# Side-chain edits in a minibinder against ribosomal-protein-serine acetyltransferase

The site on this Bacillaceae ribosomal-protein-serine acetyltransferase mixes aromatic rings with charged side chains, mostly on helices and loops. A binder must cover the nonpolar surfaces while leaving polar groups with water or a suitable partner. The starting point is a 94-residue minibinder, which serves as the first lead, and each variant is made from the current lead. Every structure and effect reported here is computed, not measured.

Target: MFSLTVDKDIELQLFQLHHAEELYWLVETNRPYLREWLPWVDSISSPADYHSIIPLWQKQFNDYNGFNAGIRYRGRLVGSIGLHQIDWRNSQTSIGYYLSNGSQGKGIMTRTVKAILDYIFFEVGLNRVEIRCGTGNAKSRAIPERLGFKKEGVIRDGENLYGRFHDLIVYGMLFKEWSLKP

Starting binder: MTAKERYRQAIADLAAEARARGFETTSLELDSPDGSVAVFRLLVFAPLRPGDPDPGQRPPLHKPVLRYDSNDPEVVEAAIAEKAAELRRFLAER

Folding the sequences together gives this model.
């Protein structure tokens, strides 16, 4: 099972089938909070949905084409982080993440993204990592801004959320930038 | 030979090993601006057939990576030996 130790409090684990109920309840108990920016939560109505999805995520990982991992804080599942598809031709990927409402304000996501960048740049061997955030999603944007990503532009109407189009801001980090950080 | 030169040569040797078995390969070197860190990556793909997408659009079958951040010969040779063993296991399964 793939796992990544972030620090003494935080561990990342590739989702396995036995996590399906736990993941469902993370989403269900945080649904009003998560659905503001994550419309896919509306497609998740029972643990059975994750029994179908998790094998697809495992195949994605085994095919070297990204993955989805749970974020454990002091043993409790509090969120998720993942690499979307890997563009091997251009040596780049993008990441997405979310955290439960009750776990905000503890530096968990900043520490997690930092560890994932180390993995992407030095273990996977990619040149660029991208994060796209809704321009109004202040919590999501704070992560790349805190970690020193470059704001590269805005994708106008880049996302349809519940019939409304929203702009996405694009943040990028390069190997040559990340490799110089202490 | 420097540690980076050793890693560069190791990637070239592993690529030749994979190509001798009929695989396609690409390689990538990423260097920090101050030379203190580098990544040497090999991608191993199935042979291309007419109508296949180009290698960059499909996942590799195997992806050895050597991270340079130390000149210690024991660290360097252990990392190379590990990736060579991994490649040889991959090749033996094919």
């Amino acid at each position: 099972m793939f796992s990544l130790t972030v620090d003494k409090d935080i561990e990342l684990q590739l989702f396995q089938l036995h996590h399906a109920e736990e993941l469902y309840w993370l989403v269900e108990t945080n649904r009003p909070y998560l659905r503001e920016w994550l419309p896919w939560v509306d497609s998740i109505s029972s643990p059975a949905d994750y029994h179908s999805i998790i094998p697809l995520w495992q195949k994605q990982f085994n095919d070297y084409n990204g993955f989805n991992a749970g974020i454990r804080y002091r043993g409790r599942l509090v969120g998720s982080i993942g690499l979307h598809q890997i563009d091997w031709r251009n040596s780049q990927t993008s990441i997405g993440y979310y955290l439960s409402n009750g776990s905000q304000g503890k530096g968990i996501m900043t520490r997690t993204v930092k560890a994932i960048l180390d993995y992407i740049f030095f273990e996977v061997g990619l040149n660029r990592v991208e994060i796209r955030c809704g321009t109004g999603n202040a919590k999501s944007r704070a992560i790349p801004e805190r970690l020193g990503f470059k704001k590269e532009g805005v994708i106008r109407d880049g996302e349809n959320l519940y019939g409304r189009f929203h702009d996405l801001i694009v943040y990028g980090m390069l190997f040559k930038e990340w490799s110089l950080k202490p | 030979m420097t540690a980076k030169e050793r890693y560069r040569q190791a990637i070239a040797d592993l690529a030749a090993e994979a190509r001798a078995r009929g695989f396609e390969t690409t390689s990538l070197e990423l260097d920090s601006p101050d030379g203190s860190v580098a990544v040497f990556r090999l991608l191993v793909f199935a042979p291309l057939r007419p109508g296949d997408p180009d290698p960059g659009q499909r996942p590799p079958l195997h992806k050895p990576v050597l991270r340079y951040d130390s000149n210690d010969p024991e660290v360097v040779e252990a990392a190379i030996a590990e990736k060579a063993a991994e490649l040889r296991r991959f090749l033996a399964e094919r």

## 1. S32D

The binder bearing S32D is predicted to fall far short of the current lead. Its loop residue Ser32 only grazes target Phe175, Ser179 and Leu180. Aspartate adds bulk and charge beside this largely nonpolar patch, but the variant cannot be placed reliably, so the cause is uncertain.

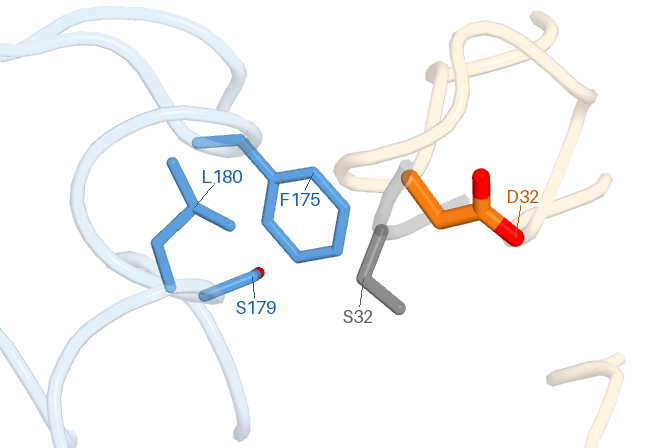
S32D beside target Phe175, Ser179 and Leu180, with the old side chain gray, the new one orange and target residues blue. The close-ups each come from a single predicted structure, whose polar contacts are dashed; some don't hold up in repeat predictions, and the text doesn't count them.

## 2. G56D

G56D is expected to strengthen the complex. Binder Gly56, in a loop, hardly reaches target Arg89, whereas Asp56 rests against it and forms both a salt bridge and a backbone-to-backbone hydrogen bond. These contacts may account for the gain in this background, and the edit is carried forward.

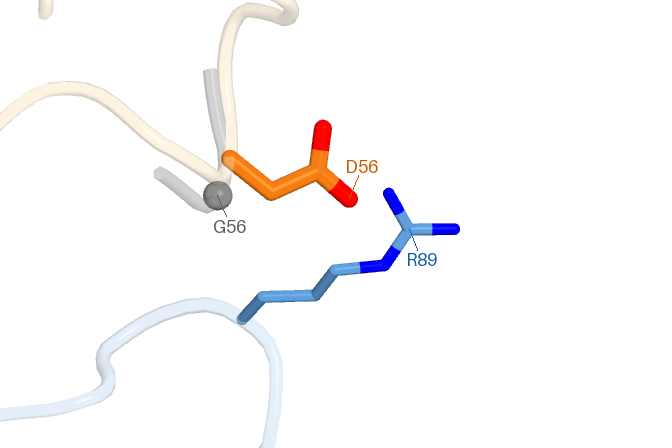
G56D beside target Arg89.

## 3. D54E/L61P/V65E

For D54E/L61P/V65E, predicted binding strength shrinks sharply. In the current lead, Asp54 pairs with target Arg89, Leu61 brushes target Tyr64, and Val65 on strand 3 lies against target Glu123. No dependable pose emerges for the variant. Repulsion between binder Glu65 and target Glu123 is plausible, but cannot be separated from the other edits.

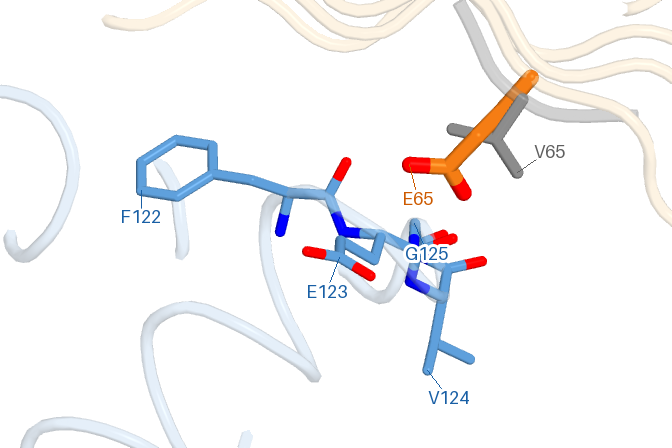
V65E, overlaid on the earlier design's pose, with target Phe122, Glu123, Val124 and Gly125.

## 4. P59K

Predicted affinity improves with P59K. The binder's loop residue Pro59 makes only glancing contact with target Asp63 and Trp88. Lysine forms a salt bridge with that aspartate, although it approaches the target's own Lys59, and binder Asp54 loses its bridge to target Arg89. Gaining a polar partner apparently outweighs these costs, and the edit is kept.

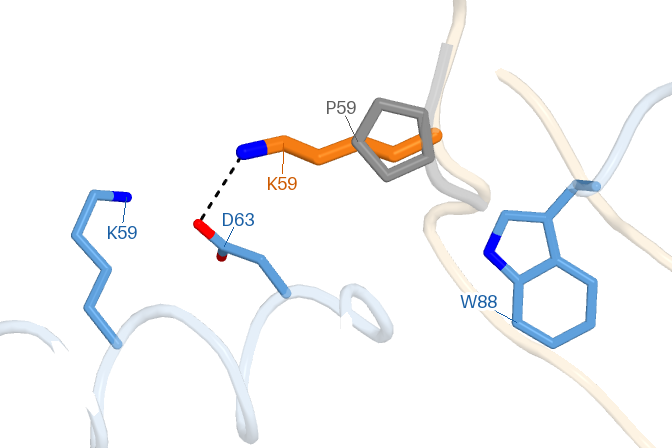
P59K with target Lys59, Asp63 and Trp88.

## 5. L43H

Modelled binding for L43H is far weaker than for the current lead. Both leucine and histidine at this strand 2 position contact target Trp88, but in the variant binder Pro60 and Lys63 lose their contacts with that ring. The nonpolar leucine probably supports a cluster around the tryptophan that the more polar histidine cannot maintain.

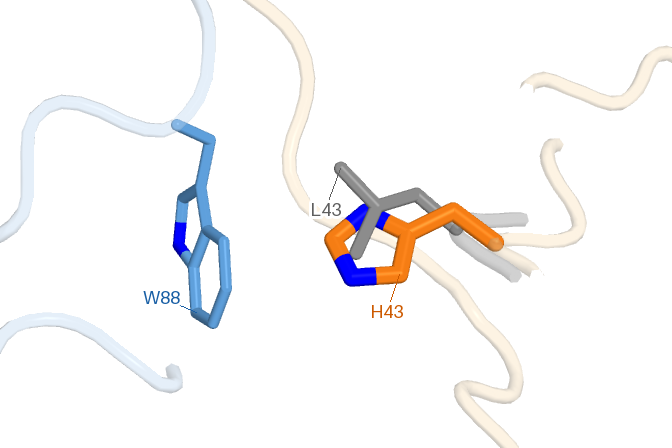
L43H beside target Trp88.

## 6. D56G

The D56G variant is predicted to engage the target about as strongly as the current lead. Restoring glycine gives up the packing and salt bridge with target Arg89. The contacts do not explain why aspartate helps in variant 2 yet is dispensable once P59K is present. The current lead retains Asp56.

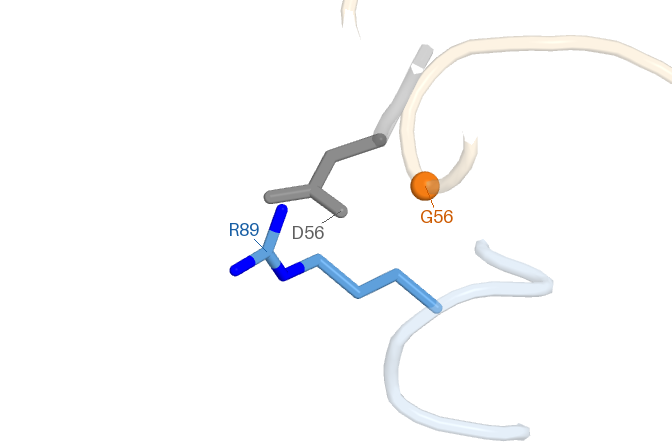
D56G beside target Arg89.

## 7. L30K/D56E/K59R

The binder bearing L30K/D56E/K59R is predicted to underperform the current lead by a wide margin. Binder Leu30, on strand 1, covers target Leu126, Asn127 and Phe175, while lysine keeps only the phenylalanine. Binder Glu56 touches target Arg89 without a salt bridge, and binder Arg59 leaves target Asp63 for Asn65 and Trp88. Preserving charge thus preserves neither bridge, though no single edit can be blamed for the outcome.

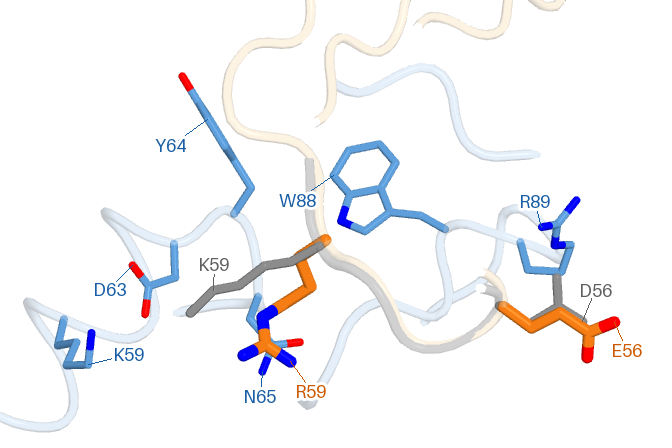
K59R and D56E with target Lys59, Asp63, Tyr64, Asn65, Trp88 and Arg89.

## 8. L28Y/D31Y/H62Y

L28Y/D31Y/H62Y is expected to weaken the complex greatly. All three binder positions lie at the fringe of the interface: Leu28 near target Ser91 and Gly125, Asp31 near target Phe175, and His62 near target Tyr64. The tyrosines might crowd the rim or disturb the binder's fold, but without a trustworthy pose their effects remain unresolved.

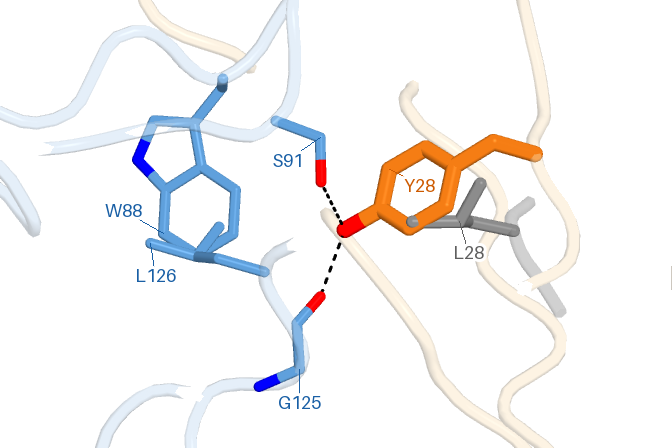
L28Y with target Trp88, Ser91, Gly125 and Leu126.

## 9. L30M

For L30M, computed binding strength stays about the same. Methionine keeps the leucine's contacts with target Leu126, Asn127 and Phe175 and adds target Gly125. A flexible nonpolar chain of similar size appears to serve equally well, with no evident benefit from the extra contact. Leu30 stays in the current lead.

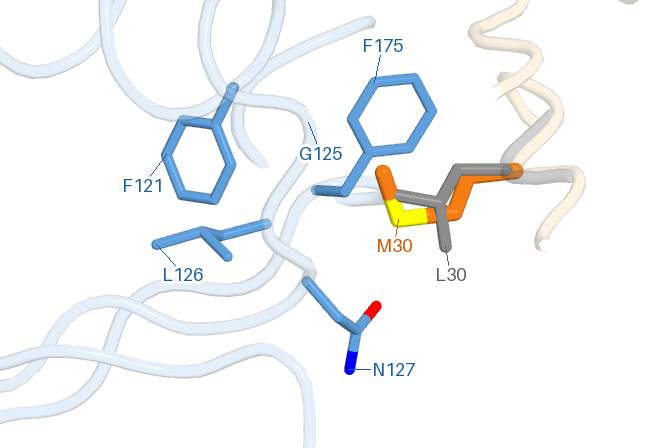
L30M with target Phe121, Gly125, Leu126, Asn127 and Phe175.

## 10. L48R/Q57S/K63P

Predicted affinity rises with L48R/Q57S/K63P. Binder loop positions 48 and 57 make no lasting target contact before or after, and Pro63 sits against target Tyr64 and Trp88 just as lysine does. Elsewhere, binder Val65 gains target Val124, while binder Pro60 loses target Tyr64. Proline may stiffen the loop in a useful shape, but its contribution is not isolated. All three edits are carried forward.

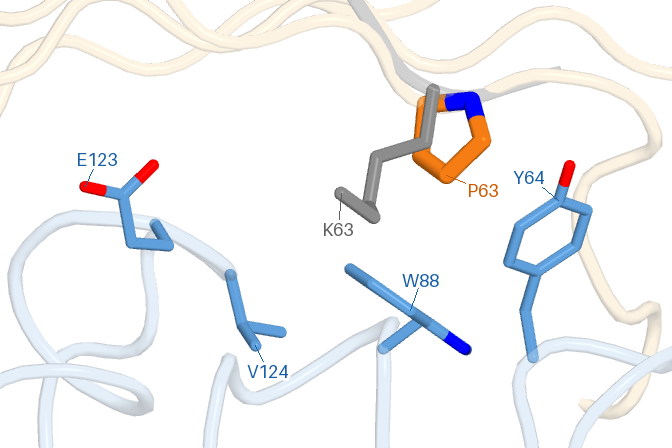
K63P with target Tyr64, Trp88, Glu123 and Val124.

## 11. S32L

Modelled binding strength for S32L is far below that of the current lead. Binder Ser32 skims target Phe175 and Ser179, and leucine skims only the latter. Although binder Pro60 regains target Tyr64, binder Pro33, Asp34 and Val37 lose target Lys176, Leu180 and Phe122, respectively. The larger side chain probably distorts this loop and displaces its neighbors.

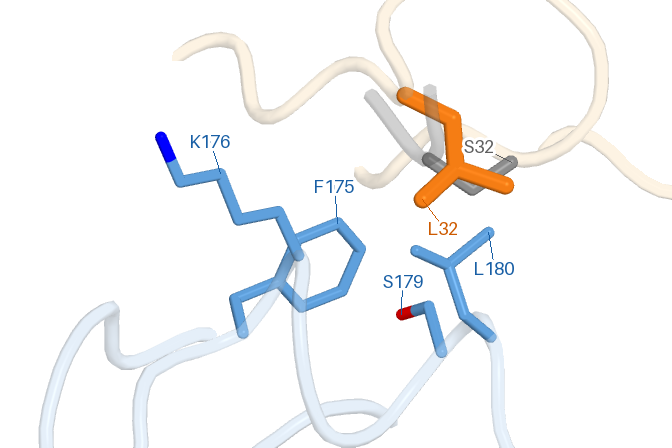
S32L with target Phe175, Lys176, Ser179 and Leu180.

## 12. V65M

The V65M variant is predicted to engage the target less strongly than the current lead. Methionine retains target Glu123 and Val124 and extends to Gly125. Binder Pro60 recovers target Tyr64, but binder Pro63 loses target Trp88. Compact, beta-branched valine may better suit both the strand and the adjacent loop's packing.

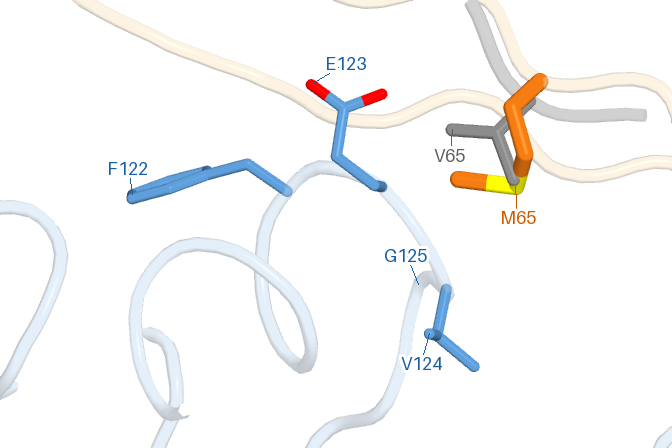
V65M with target Phe122, Glu123, Val124 and Gly125.

## 13. S32D

The binder bearing S32D, now in a different background, is predicted to underperform the current lead. Aspartate keeps serine's faint contacts with target Phe175 and Ser179 and adds an equally faint one with Leu180. This small change does not explain the loss, though the results at binder position 32 together suggest a preference for a small, uncharged residue.

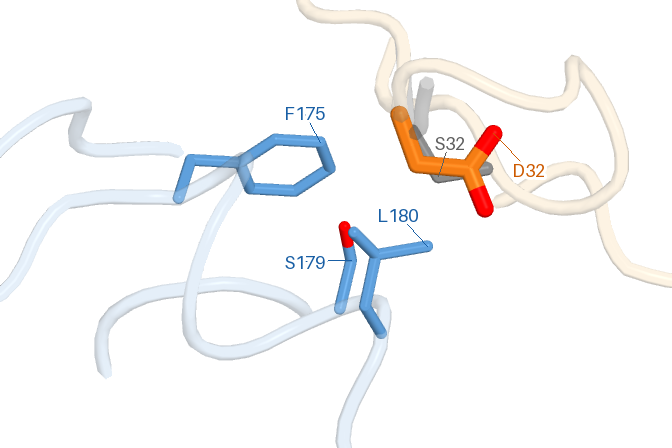
S32D with target Phe175, Ser179 and Leu180.

## 14. L61R

L61R is expected to weaken the complex. Leucine and arginine both make only marginal contact with target Tyr64, but the variant loses the packing of binder Pro63 against target Trp88 and of binder Val65 against target Val124. The effect is probably indirect, arising from a shift in the binder's loop.

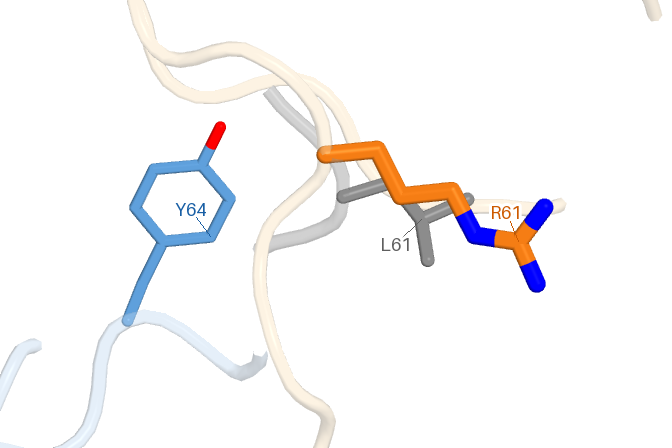
L61R beside target Tyr64.

## 15. R41W/D56P/K59A

For R41W/D56P/K59A, predicted binding strength drops steeply. Binder Arg41, on strand 2, lies against target Trp88 and Gly125 and hydrogen-bonds to target Ser91 and the Gly125 backbone. Tryptophan is unlikely to reproduce that network, and the other edits remove the charged partners of target Arg89 and Asp63. The variant has no reliable placement, and each edit's share of the loss is unknown.

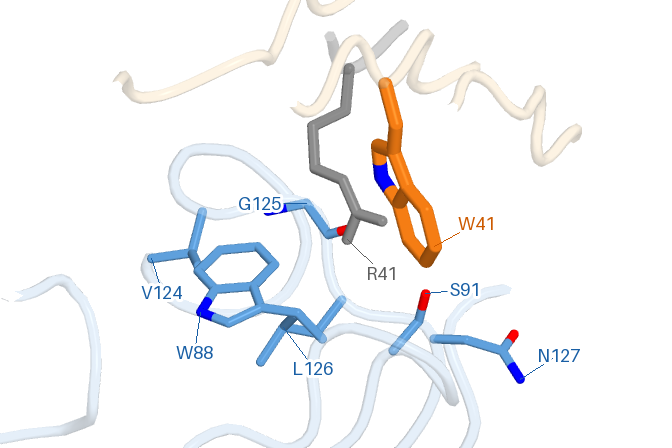
R41W with target Trp88, Ser91, Val124, Gly125, Leu126 and Asn127.

## 16. K59Q

Predicted affinity is essentially unaltered by K59Q. The binder gives up its salt bridge to target Asp63, while glutamine settles against target Asn65 and hydrogen-bonds to target Trp88. One polar interaction appears to compensate for the other. The current lead keeps its lysine.

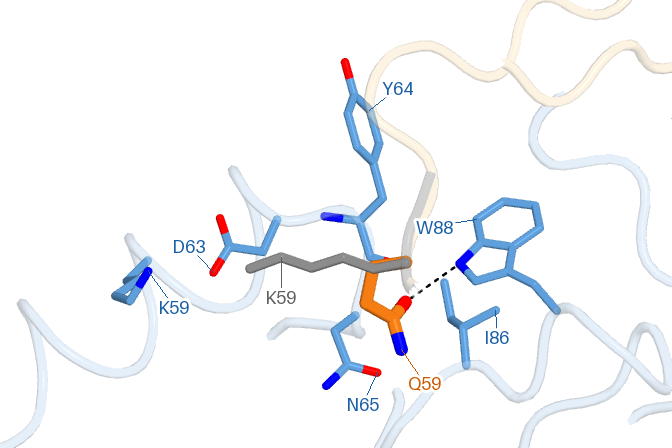
K59Q with target Lys59, Asp63, Tyr64, Asn65, Ile86 and Trp88.

## The resulting design

The best design overall is variant 10, which carries L48R/G56D/Q57S/P59K/K63P. It is predicted to bind far better than the starting binder, and its interface is modelled with confidence.

Final binder: MTAKERYRQAIADLAAEARARGFETTSLELDSPDGSVAVFRLLVFAPRRPGDPDPDSRKPLHPPVLRYDSNDPEVVEAAIAEKAAELRRFLAER

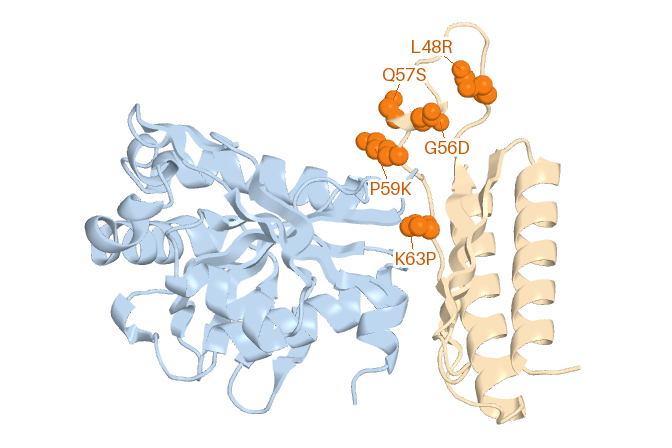
The final complex, with the target pale blue, the binder pale orange and side chains that differ from the start as orange spheres.

## What this target wants from a binder

The predictions favor nonpolar cover for the target's aromatic rings. Binder Leu43, Pro60 and Pro63 gather around target Trp88, while binder Leu30, Val37 and Val39 cover the patch containing target Phe122 and Phe175. Leucine or methionine suits binder position 30, leucine is strongly preferred to histidine at 43, and valine is preferred to methionine at 65. Binder Arg41 supplies hydrogen bonds to target Ser91 and Gly125, although its value is never tested alone.

At binder position 59, the predictions favor a long polar side chain that finds a partner, with lysine and glutamine about equal. Binder Asp56 complements target Arg89, but its benefit depends on the surrounding sequence.

The predictions argue against adding bulk or charge at binder Ser32, placing arginine at binder position 61, or loading the rim with several tyrosines at once. A residue that hardly contacts the target is not necessarily free to change, and an added contact is worth little if neighboring residues lose their packing.